# Mutating a nanobody against a DUF892 family protein

The starting design is a nanobody modelled against a helical face of a DUF892 family protein from Alphaproteobacteria.

Target sequence: MTDLEDRLERFETLTAECELITQLATDSTKREFYLKLAEQCRQLAVDLRQEIATKADATKTAATKAAA

Starting nanobody: QVQLQESGGGLVQAGGSLRLSCAASGRTSRINAMGWFRQAPGKEREFVATITLSLGATYYTDSVKGRFTISRDNAKNTVYLQMNSLKPDDTAVYYCAALRRLSIGIFEPEAYDYWGQGTQVTVSS

Numbering runs sequentially along each chain, not by an antibody scheme, and residues belong to the nanobody unless marked as the target's. In CDR1, R30 forms a salt bridge with target E9. In CDR2, T52 and the L55 backbone hydrogen-bond to target E17, while L55, A57 and Y59 rest against target L14, I21 and L24, respectively. CDR3 adds L102, I104, I106 and F107, which cover target E17, L20 and L24.

Every structure here is computed, and every effect on binding comes from a calculated interface score rather than an experiment. Each mutant is made from the best design so far, the baseline, and compared with it.

## N32L/Y59M

N32L/Y59M is predicted to be damaging. In the baseline, N32 grazes target T13 and the Y59 ring lies against target L24. Losing that ring may matter, but the mutant cannot be placed reliably, so its contacts are unknown.

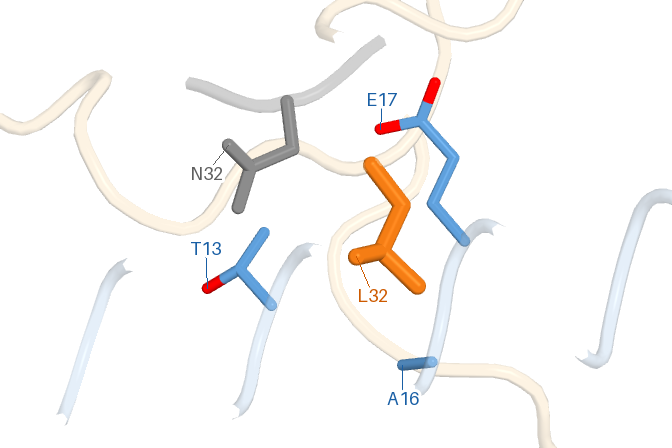
N32L is shown near target T13, A16 and E17, with the old side chain gray, the new one orange and target residues blue. The close-ups each come from a single predicted structure, whose polar contacts are dashed; only those that persist from model to model count as bonds in the text.

## A57L/Y59F

Predicted affinity decreases with A57L/Y59F. The original residues meet target I21 and L24, and the mutant's position is uncertain. Since phenylalanine keeps the ring, crowding by leucine or loss of the tyrosine hydroxyl could be responsible.

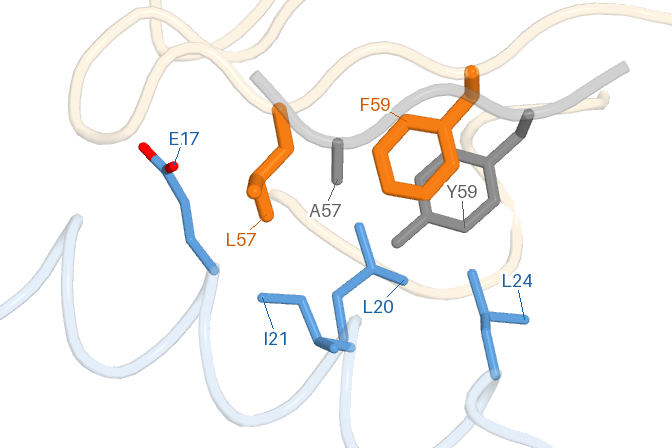
A57L and Y59F appear beside target E17, L20, I21 and L24.

## R30P/S103D

R30P/S103D is predicted to be tolerated, with little change. Proline gives up the salt bridge to target E9, suggesting that R30 is dispensable, and residue 103 only brushes target L20 before and after. The starting design remains the baseline.

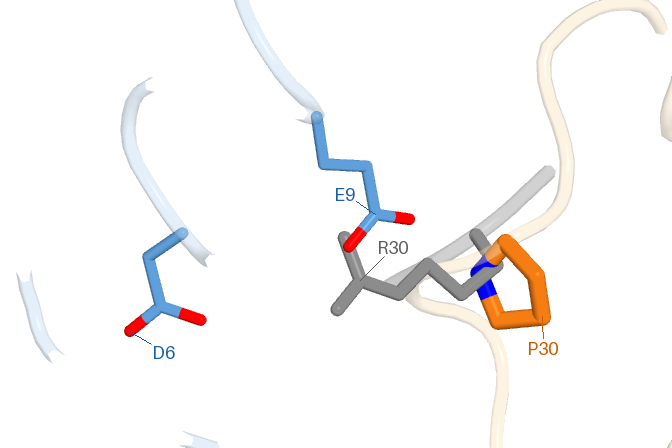
R30P is shown near target D6 and E9.

## L53R/S54N

L53R/S54N is expected to enhance affinity and becomes the baseline. L53 has no consistent partner, whereas the long, positive arginine forms a salt bridge with target E9. S54 only skims target L14 and E17; asparagine packs against both and hydrogen-bonds to the glutamate. L102 also gains contact with target A16. Either mutation could supply the benefit.

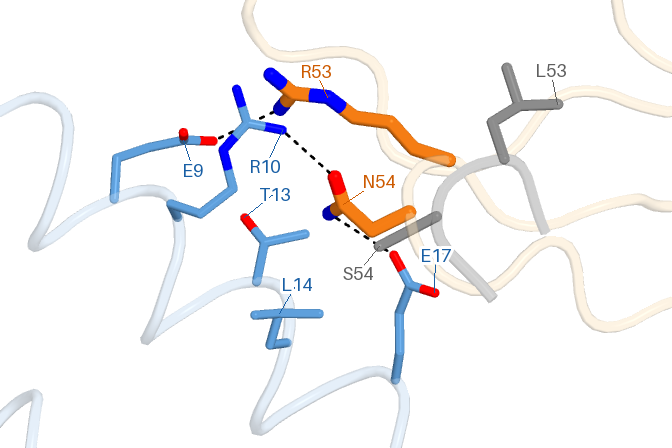
L53R and S54N appear with target E9, T13, L14 and E17.

## R53Y/I104S

R53Y/I104S is inferior by the score. Tyrosine loses the salt bridge to target E9, and the small, polar serine gives up isoleucine's hydrophobic contact with target L24. New packing between L55 and target I21 apparently does not compensate.

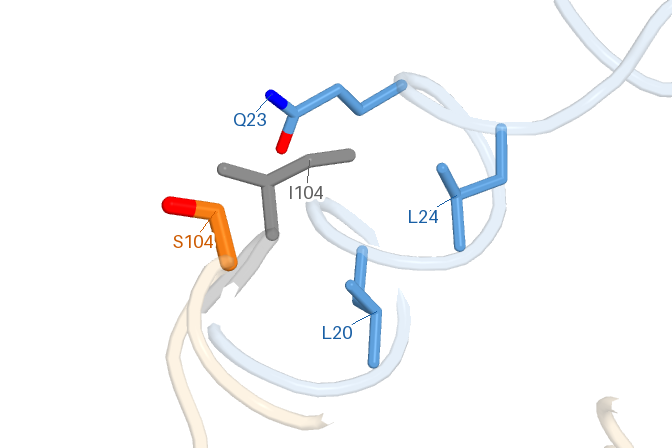
I104S is shown beside target L20, Q23 and L24.

## R53L/I104G

With R53L/I104G, predicted binding is reduced. Leucine cannot pair with the charge of target E9, and glycine has no side chain to reach target L24. Elsewhere, R30 gains packing against target E9, while N54 loses its packing against target E17.

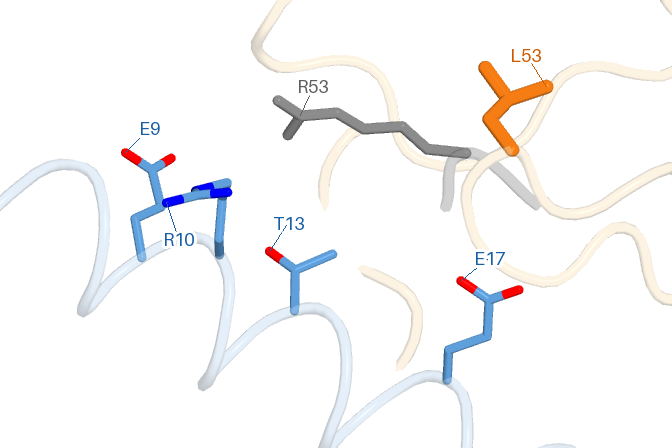
R53L is shown with target E9, R10, T13 and E17.

## R53W/N54S

R53W/N54S is expected to reduce affinity. Tryptophan trades the salt bridge with target E9 for a glancing contact with target E17, suggesting that bulk cannot replace charge. Serine keeps hydrogen bonds to target E17 but loses asparagine's packing there and on target L14.

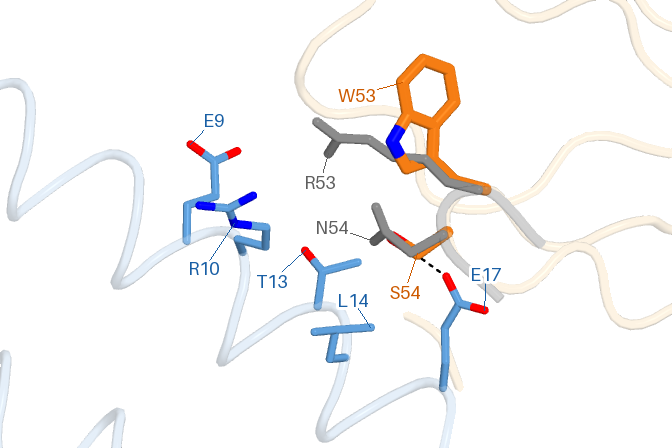
R53W and N54S appear near target E9, T13, L14 and E17.

## S29G/L55K

Predicted affinity decreases sharply with S29G/L55K. In the baseline, S29 hardly reaches target E9, whereas L55 sits against target L14 and E17. No dependable arrangement emerges for the mutant, but a charge in leucine's largely hydrophobic surroundings is the likelier cause.

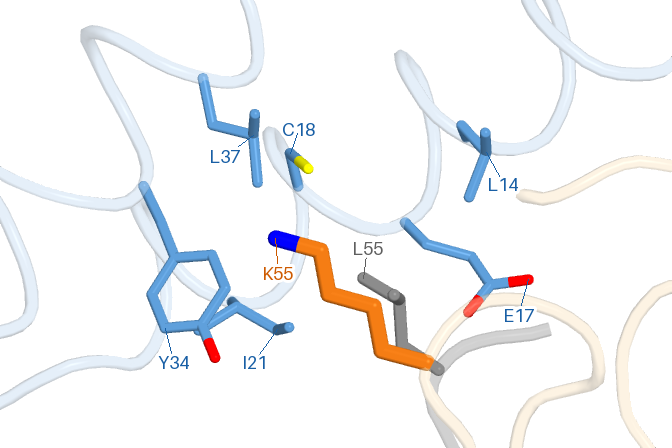
L55K is overlaid on the baseline pose near target L14, E17, C18 and I21.

## N32Q/T52H

N32Q/T52H is predicted to be severely damaging. N32 is peripheral, but T52 both packs against target E17 and hydrogen-bonds to it. A histidine ring may not fit where the compact threonine does, although the mutant's placement is too uncertain to confirm this.

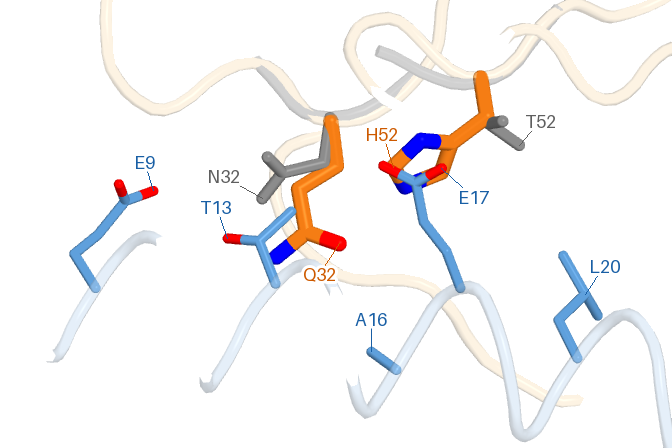
N32Q and T52H are overlaid on the baseline pose near target T13, A16, E17 and L20.

## T52K/A57F

By the score, T52K/A57F is far inferior. Two small residues lying against target E17 and I21 become large ones, and the complex is no longer modelled with confidence. Lysine could in principle pair with glutamate, so lack of room is a plausible explanation.

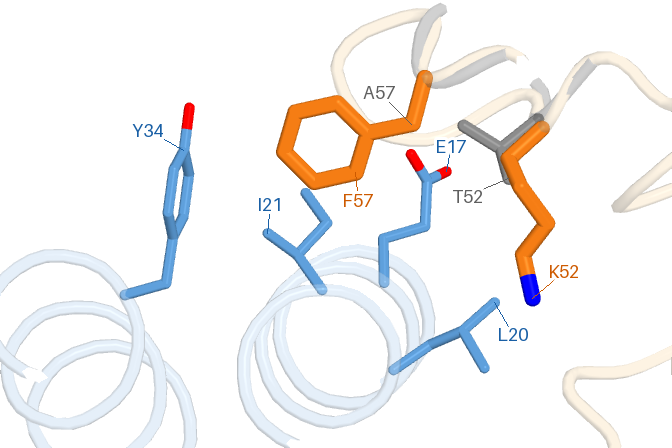
T52K and A57F are overlaid on the baseline pose near target E17, L20 and I21.

## L55I/Y59W

L55I/Y59W is predicted to be advantageous, and both mutations are carried forward. Isoleucine keeps leucine's contacts and adds target I21. Where tyrosine meets only target L24, the broader tryptophan spans target L20, I21 and L24, and L102 now reaches target L20 too. Fuller coverage of this hydrophobic strip probably explains the pair's gain.

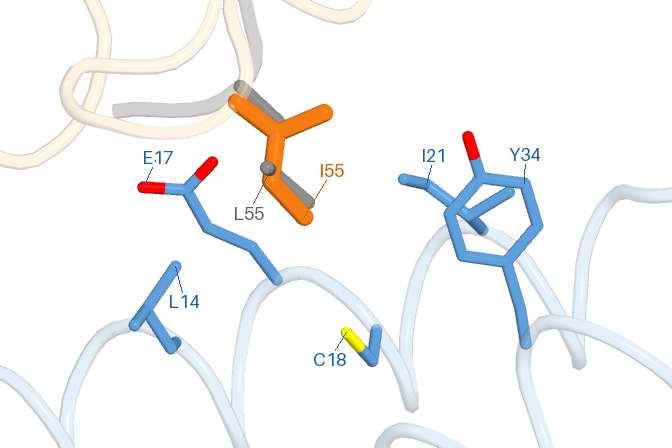
L55I is shown among target L14, E17, C18, I21 and Y34.

## N54S/I55K

Predicted binding is greatly reduced by N54S/I55K. The baseline residues together cover target L14, E17 and I21, while the mutant has no trustworthy placement. This second result with lysine suggests that position 55 needs a nonpolar side chain, though shortening residue 54 may contribute.

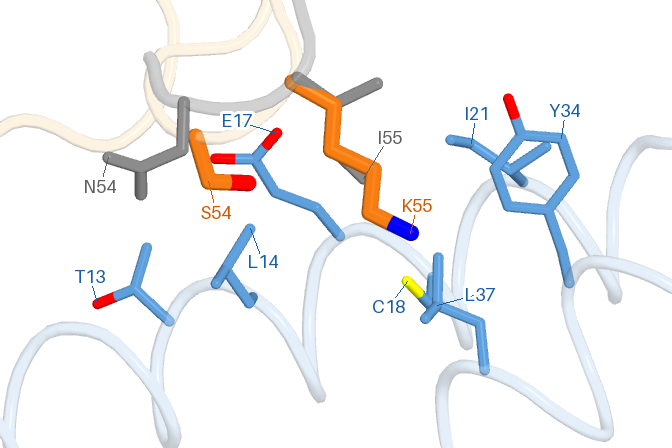
N54S and I55K are overlaid on the baseline pose near target L14, E17 and I21.

## N54D/I55P

N54D/I55P is expected to reduce affinity sharply. Both baseline residues make backbone hydrogen bonds to target E17. The new contacts cannot be established, but aspartate would bring a like charge near that glutamate, and proline has no backbone NH to donate.

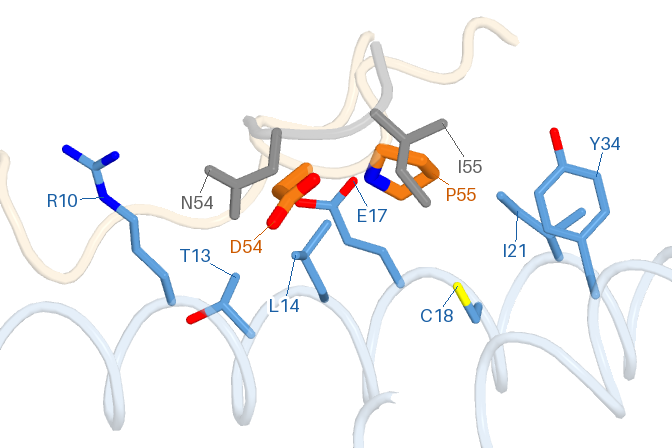
N54D and I55P are overlaid on the baseline pose near target T13, L14, E17 and I21.

## I55V/W59T

I55V/W59T is much inferior by the score. Both side chains shrink, which would plausibly uncover part of the strip from target L14 to L24 that I55 and W59 occupy. The mutant yields no reliable complex against which to check this.

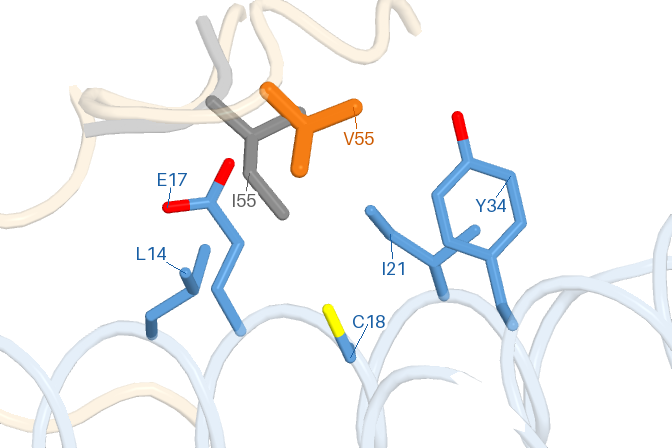
I55V is shown beside target L14, E17, C18 and I21.

## S103V/F107Y

For S103V/F107Y, predicted affinity decreases. Valine, like serine, only grazes target L20. F107 packs against target L24, but tyrosine scarcely reaches it, perhaps because the hydroxyl suits this nonpolar spot poorly. N32 gains packing against target T13, evidently too little to offset the loss.

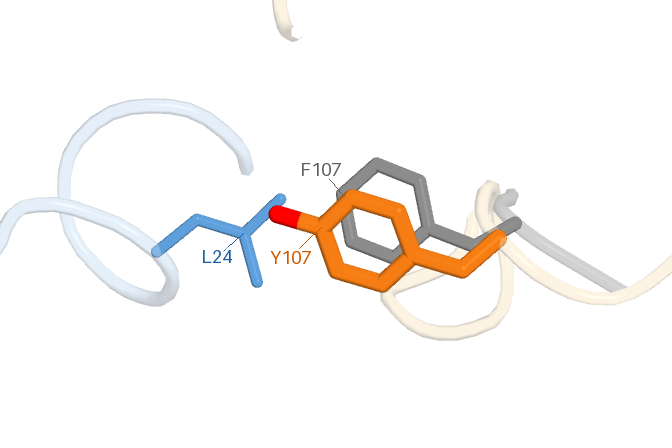
F107Y is shown next to target L24.

## R53H/A57P

R53H/A57P is predicted to be highly damaging. Histidine loses the salt bridge to target E9, although R30 forms one instead. Proline retains alanine's contact with target I21, but W59 loses its own, and I104 loses packing against target Q23. Meanwhile I55 gains target C18 and Y34. These mixed changes do not readily explain so large a drop.

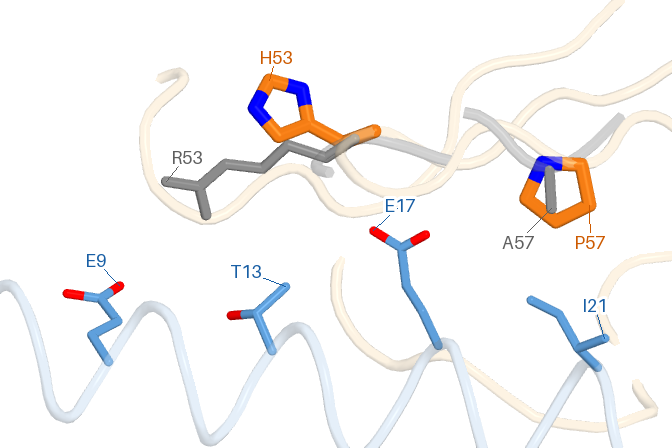
R53H and A57P appear with target E9, T13, E17 and I21.

## N54L/L102Y

Predicted binding is greatly improved by N54L/L102Y, which becomes the baseline. L54 gives up asparagine's side-chain contacts with target E17 but keeps the backbone hydrogen bond and packs against target R10, T13 and L14. Y102 preserves packing against target A16, E17 and L20 and adds a hydrogen bond to the glutamate. The mutations may be complementary, with tyrosine taking over a polar role as leucine extends the packing. R53 also gains hydrogen bonds to target T13 and E17, and I55 reaches target C18.

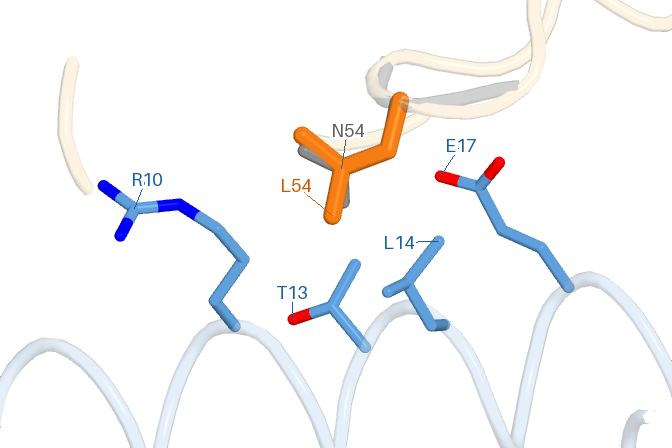
N54L is shown beside target R10, T13, L14 and E17.

## L53R/S54L/L55I/Y59W/L102Y

The best design overall carries these five mutations. It is far superior to the start by the score, and its interface is modelled with confidence.

Final nanobody: QVQLQESGGGLVQAGGSLRLSCAASGRTSRINAMGWFRQAPGKEREFVATITRLIGATWYTDSVKGRFTISRDNAKNTVYLQMNSLKPDDTAVYYCAALRRYSIGIFEPEAYDYWGQGTQVTVSS

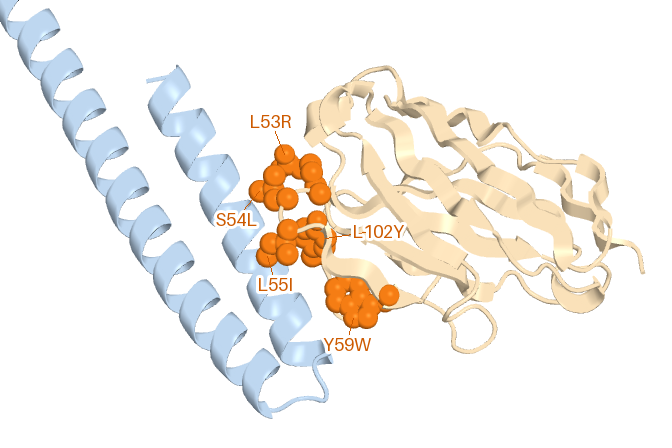
The whole final complex shows the target in pale blue and the nanobody in pale orange, with side chains that differ from the start as orange spheres.

## What the target wants from a binder

The predictions favor surrounding target E17 with hydrogen bonds, from T52, Y102 and the backbone of residues 53 to 55, while arginine at 53 pairs with target E9. Around this polar center they favor hydrophobic coverage: leucine at 54 and isoleucine at 55 near target L14, a small alanine at 57 against target I21, a broad tryptophan at 59 across target L20, I21 and L24, and I104 and F107 against target L24.

The predictions disfavor bulk at 52 or 57, proline at 55 or 57, aspartate at 54, lysine at 55, loss of arginine at 53, smaller residues at 59 or 104, and tyrosine at 107. Because every mutant changes two positions, each single-position preference remains an inference.